Student: The target is a DUF2807 domain-containing protein from Lacibacter: MNVKHLLTAVLLLVTTAASAQTTEKRKSAITKVNVQPFQKLVINASIDVLLIEDNEPGILYIEGDSTFFGDISVKQENGILTIGASKNKSFKYKIYIGLPVKNLAVVDIYENSFVTGMNTLKSKDLVINIYNDCVVNLKSTGKIEIRSGDDISYTFHKKLPREYRNRTGK

The starting binder is: MSAYESLIEEFANDDDAITIMRDNERGYIYVKFGDGDIEVYDANDPSKIPIDEDEKEELEALFDSFQ

Predicted starting complex, target first:
Amino acid sequence: MNVKHLLTAVLLLVTTAASAQTTEKRKSAITKVNVQPFQKLVINASIDVLLIEDNEPGILYIEGDSTFFGDISVKQENGILTIGASKNKSFKYKIYIGLPVKNLAVVDIYENSFVTGMNTLKSKDLVINIYNDCVVNLKSTGKIEIRSGDDISYTFHKKLPREYRNRTGK
Amino acid sequence: MSAYESLIEEFANDDDAITIMRDNERGYIYVKFGDGDIEVYDANDPSKIPIDEDEKEELEALFDSFQ
């Protein structure tokens, strides 16, 4: 096996993912979107999504450079919450979606996004469908199933962010 | 369930497996465990690919850059 070529390809993918681990302290703006109960999340934007297991969800937070807020869409129908964008570009490190969840069962990832669980999810069965290169960093008390397309690369971590982990003890 | 999906499910739910990476260009899956072990699998016909000490050290550096 040619380890040099292996590490070069993996390092490129990992370097992109590692840049997503640190939340910027400086915040430009925050807005809230009321959401109804959902069990399926569709991520159709290249963006940072922060999942928080919460017994009383109902608010989605959009945080970051407010000049981009108009480019982000939040749609909901039949227990499916969809995060999308009107422009084909990366919002990673610019817009963070803070999303309290309960009974989350399915996450569909259609764009090169970062998905981070800020605490341990309590999903009994969680299916993560990956349709584009992405990084997922989360844990669940239940079963996790990861499905992906044949032509994609991804990273799946089970390491909670240190800041949030210290607050919750989990 | 395909052999690939079964392998990923095993490691996704294995408390000892900390990181799973799928590299489409190489057709490999890399798994880093909490004890520092690293395993490489063929993503297309899941079987473990042996790695030597030099390869292991390079993979360890890669996973450490992820921290």

Tutor: Every structure and effect here is a computed prediction, with no binding measurements behind it.

Student: If I introduce p.Leu59Glu + p.Phe66Tyr, does binding go down?

Tutor: No, predicted binding holds steady. Binder position 59, in the second helix, has no lasting target contact with either side chain. Tyr66 gives up the contact Phe66 makes with target His157, apparently at little cost. The starting design remains the parent, the best so far.

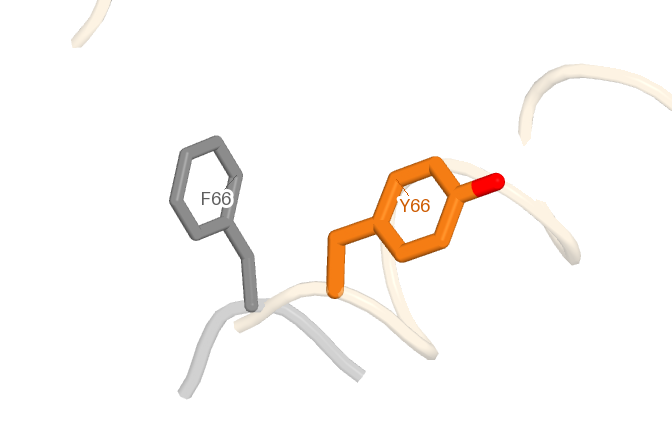
p.Phe66Tyr, with the old binder overlaid on the new pose; close-ups show old side chains gray, new ones orange and target residues blue, though none is near enough here. The close-ups each come from a single predicted structure, whose polar contacts are dashed; only those that persist from model to model count as bonds in the text.

Student: Which direction does affinity move with p.Glu9Lys + p.Ala12Arg?

Tutor: Sharply downward in the prediction, with no reliable placement of the binder. In the parent's first helix, Glu9 forms a salt bridge with target Lys143, while Ala12 touches target Ile144 and hydrogen-bonds to Lys158 through its backbone. Positive charges near those lysines may be repelled, and arginine may not fit, but the two substitutions cannot be separated.

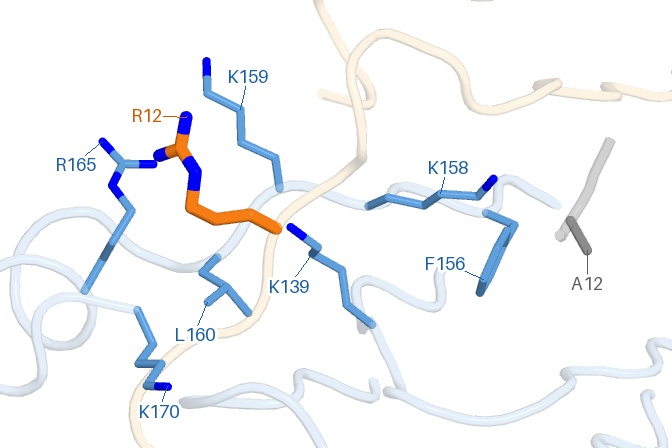
p.Ala12Arg overlaid on the parent's pose, with target residues including Phe156, Lys158 and Lys159.

Student: Is the p.Ile8Met + p.Glu25Met version a better binder than the parent?

Tutor: No, it is predicted to be much poorer. The binder's Ile8 rests against target Ile146, whereas Met8 meets Tyr154 instead. Loop position 25 stops grazing target Ser153, and binder Arg22 and Asn24 also lose some packing. Either substitution could be responsible.

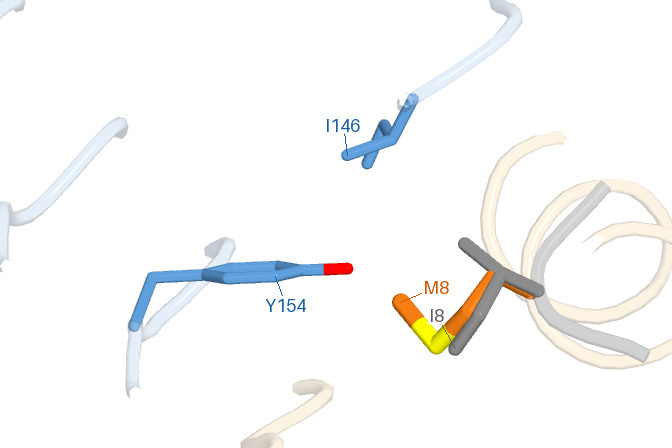
p.Ile8Met with target Ile146 and Tyr154.

Student: Will p.Glu5Val + p.Arg22Pro let the binder engage the target more strongly?

Tutor: No, far less strongly in the model, which finds no convincing arrangement. Binder Glu5 only brushes the target, but Arg22 pairs its strand backbone with target Tyr154 and hydrogen-bonds to Ser148, Gly149 and Asp150. Proline lacks both the backbone NH and the long polar side chain, making it the likelier culprit, though it is not tested alone.

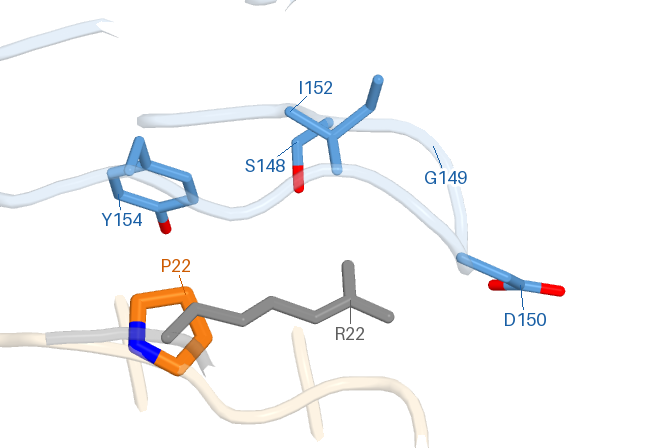
p.Arg22Pro with target Ser148, Gly149, Asp150, Ile152 and Tyr154.

Student: Is p.Asn13Gln + p.Gln67Thr worth pursuing?

Tutor: No, it is expected to bind worse. Like Asn13, the binder's Gln13 touches target Lys143 and hydrogen-bonds to the Ile144 backbone. The terminal residue loses a faint contact with target Lys159, and binder Glu9 now sits near the like-charged target Glu145. These small differences do not clearly explain the loss.

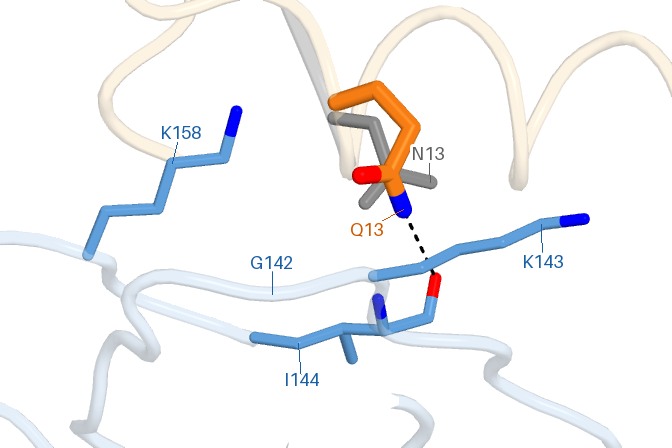
p.Asn13Gln with target Gly142, Lys143, Ile144 and Lys158.

Student: Does p.Asn13Gly retain less affinity than the parent?

Tutor: Yes, far less by prediction, and its docking becomes uncertain. Glycine removes the side chain that reaches the target's Ile144 backbone and may also loosen the end of the binder's first helix. This substitution comes alone, so position 13 evidently matters.

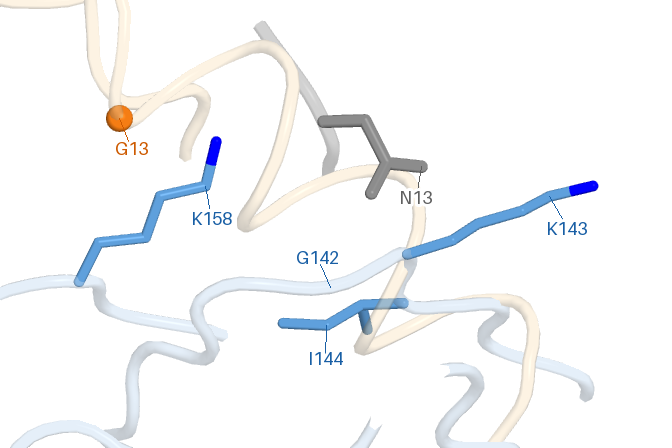
p.Asn13Gly overlaid on the parent's pose, with target Gly142, Lys143, Ile144 and Lys158.

Student: If I introduce p.Thr19Ser, does binding go down?

Tutor: No, predicted binding goes up, and this becomes the parent. Ser19, on the binder's strand, keeps threonine's hydrogen bond to target His157 without pressing against it. Binder Phe66 gains a backbone bond to that histidine and Met1 meets target Glu145, although Tyr4 loses its bonds to target Ser148 and Tyr154. Dropping the methyl group may let the surfaces settle together better.

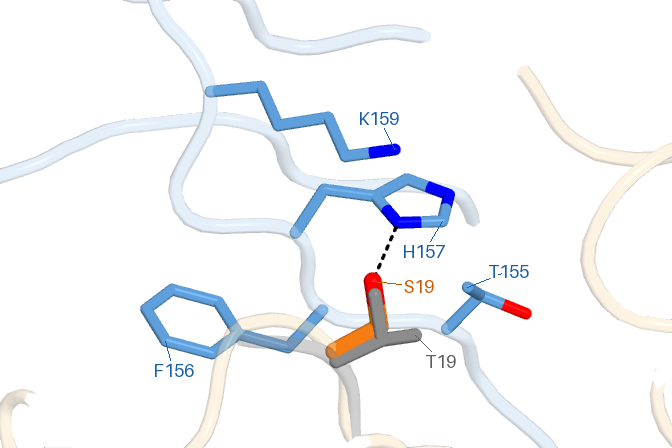
p.Thr19Ser with target Thr155, Phe156, His157 and Lys159.

Student: Which way does affinity move with p.Asn13Phe?

Tutor: Steeply downward, the model says. The binder's Phe13 still touches target Lys143, but its ring cannot hydrogen-bond to the Ile144 backbone. Bulk seems a poor replacement for that polar link.

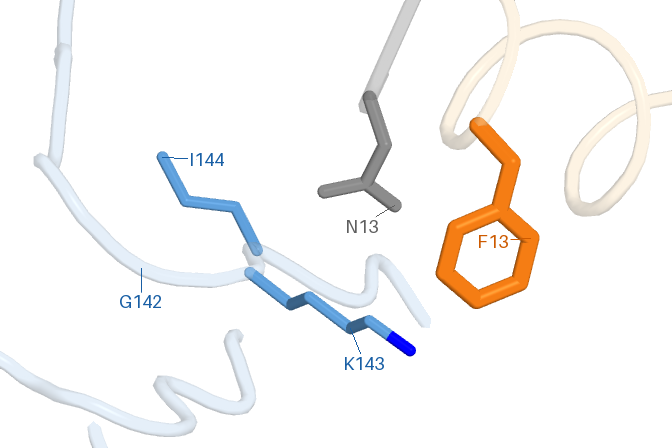
p.Asn13Phe with target Gly142, Lys143 and Ile144.

Student: Is the p.Glu5Arg version a better binder?

Tutor: No, it is predicted to be poorer. Binder Glu5 lightly touches target Ile146, Arg147 and Ser148, whereas Arg5 makes no lasting contact, and binder Met1 and Asn24 lose some packing. Repulsion from Arg147 may contribute.

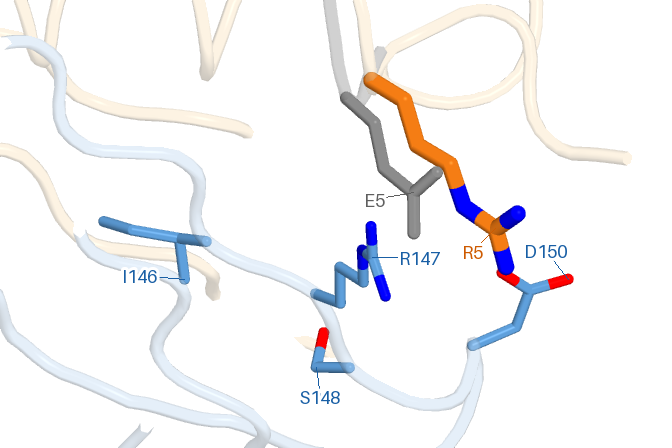
p.Glu5Arg with target Ile146, Arg147, Ser148 and Asp150.

Student: Will p.Asn13Ser make the binder engage more strongly?

Tutor: No, less strongly in the prediction. The binder shifts, and Ser13 merely grazes target Lys158, with the Lys143 and Ile144 contacts gone. Serine is polar but probably too short to stand in for asparagine.

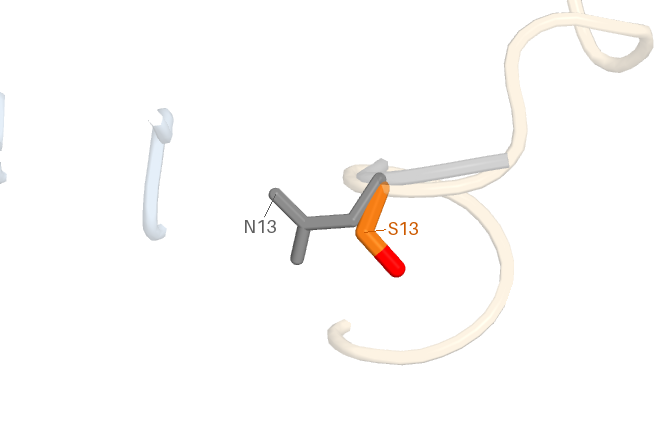
p.Asn13Ser, with the old binder overlaid on the new pose and no target residue near enough to draw.

Student: Is p.Glu5Asp + p.Ile8Lys worth pursuing?

Tutor: No, its modelled binding is worse. The binder's Lys8 stays against target Ile146 and adds a bond to its backbone, but the shorter Asp5 loses touch with the target. The pose shifts, and binder Ala12 loses its backbone bond to target Lys158. A new hydrogen bond need not bring a net gain, and neither substitution can be singled out.

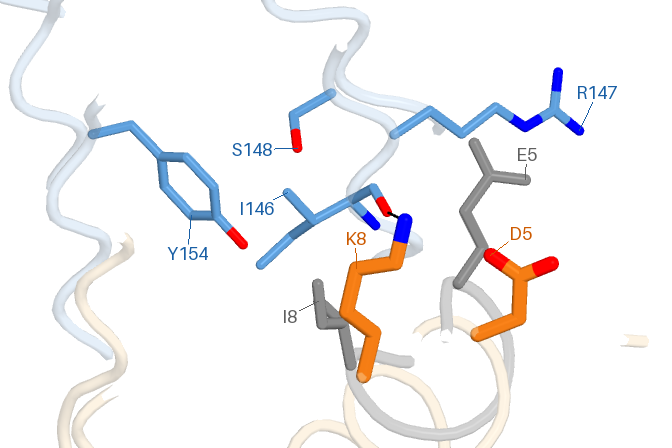
p.Glu5Asp + p.Ile8Lys with target Ile146, Arg147, Ser148 and Tyr154.

Student: Does p.Ile20Lys + p.Asn24Lys retain less affinity than the parent?

Tutor: Yes, much less is predicted, with no dependable binding position. The binder's Ile20 pairs backbones with target Phe156 and lies against it, while Asn24 fits along the target's Asp151–Ser153 loop. Burying a charge beside phenylalanine is probably costly, though a long lysine could also disturb the loop contact.

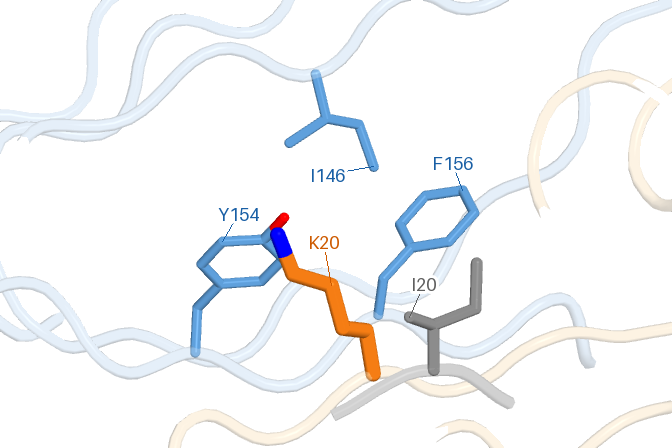
p.Ile20Lys overlaid on the parent's pose, with target Ile146, Tyr154 and Phe156.

Student: If I introduce p.Glu9Asn + p.Asn24Ser, does binding go down?

Tutor: No, computed binding rises, making this the parent. The binder's Asn9 gives up the salt bridge to target Lys143, but removes the like-charge encounter with Glu145 and hydrogen-bonds to the Ile146 backbone. Binder Ser24 keeps the bonds to target Asp151 and Ser153 and adds another to Ser153. Both substitutions plausibly help, even though binder Ile8 loses its contact with Ile146.

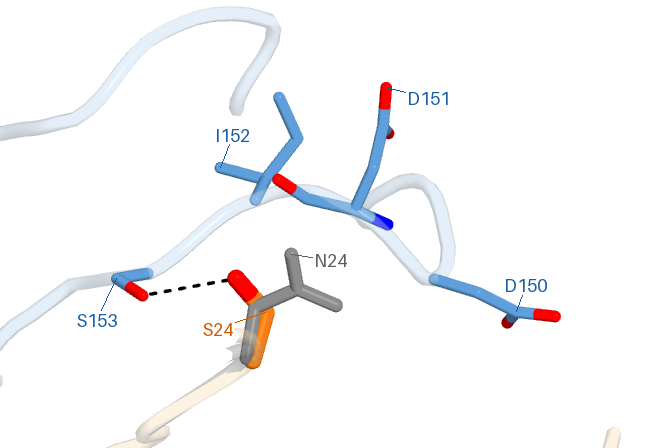
p.Asn24Ser with target Asp150, Asp151, Ile152 and Ser153.

Student: Which direction does affinity take with p.Asn13Trp + p.Ile18Asp?

Tutor: Far downward in the model. The binder's Trp13 leans on target Lys143 but loses the Ile144 bond, as phenylalanine does. Asp18 keeps the strand's backbone pairing with target Lys158, though replacing a hydrophobic residue with a charged one could unsettle the binder's fold. Their shares of the loss are unknown.

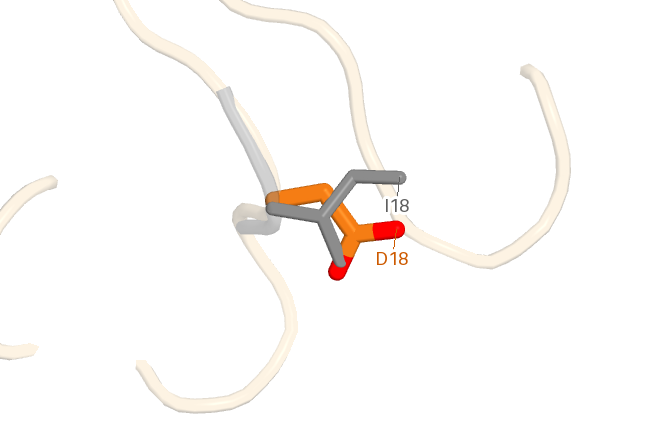
p.Ile18Asp, with no target residue near enough to draw.

Student: Is the p.Ser6Lys + p.Phe66Ser version a better binder?

Tutor: Yes, it is predicted to be better, and it becomes the parent. Binder position 6 has no lasting target contact before or after. Ser66 gives up phenylalanine's contact with target Val135, but keeps the backbone bond to His157 and adds a side-chain bond to it. A small hydroxyl group may suit that histidine better than a ring does, although Lys6 could contribute indirectly.

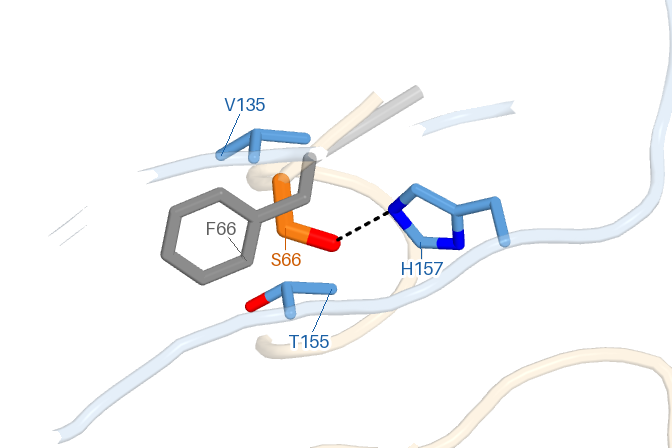
p.Phe66Ser with target Val135, Thr155 and His157.

Student: Will p.Met1Lys let the binder engage more strongly?

Tutor: No, about as strongly by prediction, so the parent stays. The binder's first residue loses its contact with target Glu145, and lysine forms no lasting salt bridge there. At the other end, binder Gln67 gains a bond to target His157. The Met1 contact looks dispensable.

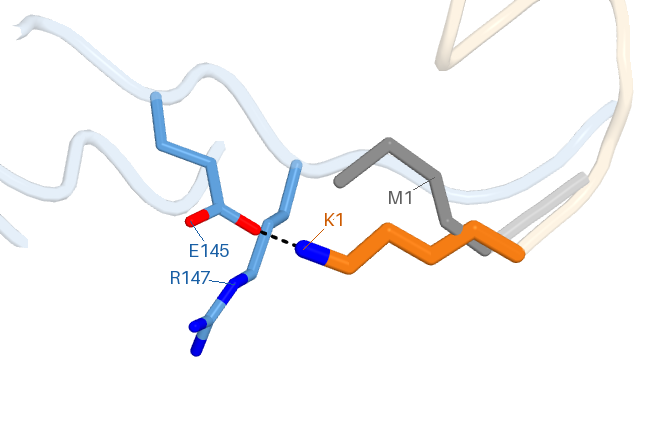
p.Met1Lys with target Glu145 and Arg147.

Student: Is p.Ala17Val + p.Leu59Ile worth pursuing?

Tutor: Not for binding, which is predicted to be essentially unchanged. Binder loop position 17 keeps its backbone bond to target Lys158, and position 59 still has no lasting contact. The binder's Phe63 and Ser66 now touch target Thr155, while Tyr4 and Ser66 each lose a hydrogen bond, so the changes may cancel.

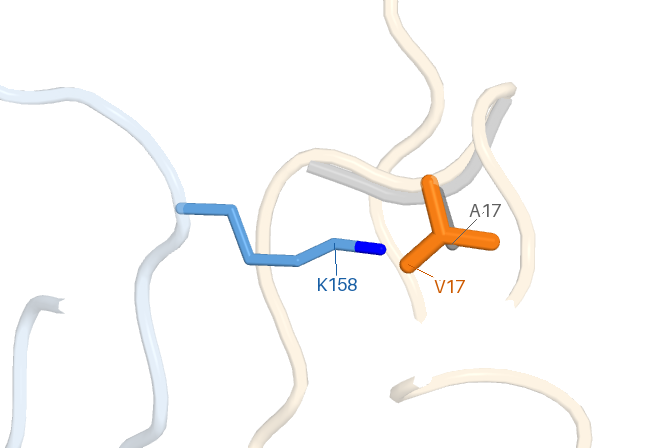
p.Ala17Val with target Lys158.

Student: Does p.Ala17Val alone retain less affinity than the parent?

Tutor: No, it is expected to retain about the same. The binder's valine adds some packing against target Lys158, but the hydrogen bond comes from the backbone, which alanine supplies equally well. It is not carried forward.

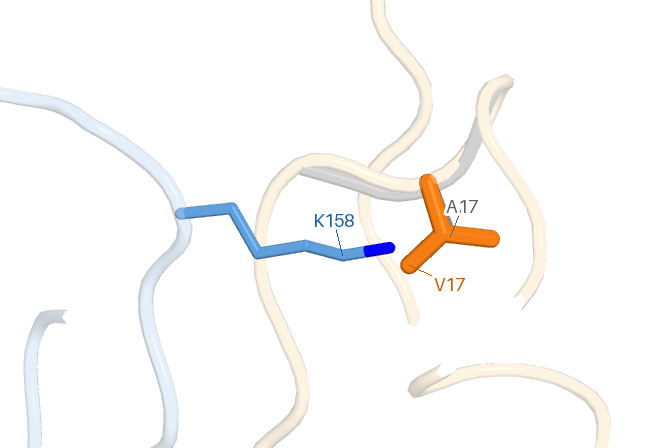
p.Ala17Val alone, beside target Lys158.

Student: Which design comes out best overall?

Tutor: The one carrying p.Ser6Lys + p.Glu9Asn + p.Thr19Ser + p.Asn24Ser + p.Phe66Ser. It is predicted to bind far better than the starting design, with a confidently modelled interface. Its sequence is: MSAYEKLINEFANDDDAISIMRDSERGYIYVKFGDGDIEVYDANDPSKIPIDEDEKEELEALFDSSQ

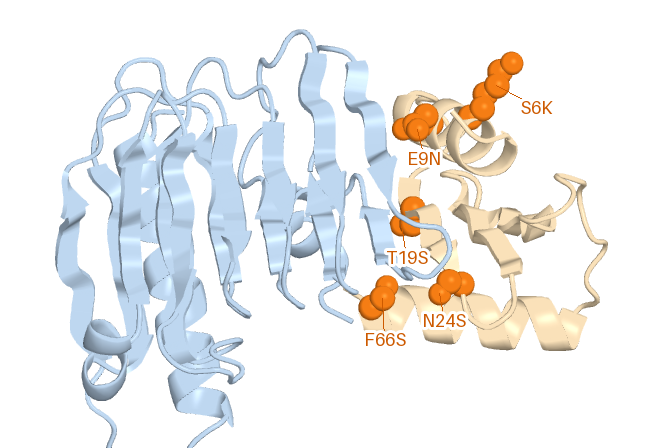
The whole final complex, with the target pale blue, the binder pale orange and side chains that differ from the start as orange spheres.

Student: What does this target want from a binder?

Tutor: The predictions favor a strand whose positions 18, 20 and 22 pair backbones with target Lys158, Phe156 and Tyr154. They favor keeping hydrophobic Ile20 against Phe156, and Arg22 reaching the Asp150 backbone. Binder backbone groups at 11, 12, 14 and 17 also gather around Lys158.

Elsewhere, they favor compact polar side chains on the binder: asparagines at 9 and 13 for the target's Ile146 and Ile144 backbone, serines at 19 and 66 for His157, and serine at 24 for the Asp151–Ser153 loop. Of these, only Asn13 and Ser19 have support from single substitutions. Binder Tyr4 and Glu5 add bonds to target Asp150 and Ser148, while positions 1, 17 and 59 tolerate the changes tried.

The predictions argue against replacing Asn13 or putting arginine at 5. With less certainty, since these come in pairs, they also discourage proline in the strand, charges at 18 or 20, replacing Ile8, and positive side chains at 9 and 12 near the target's lysines.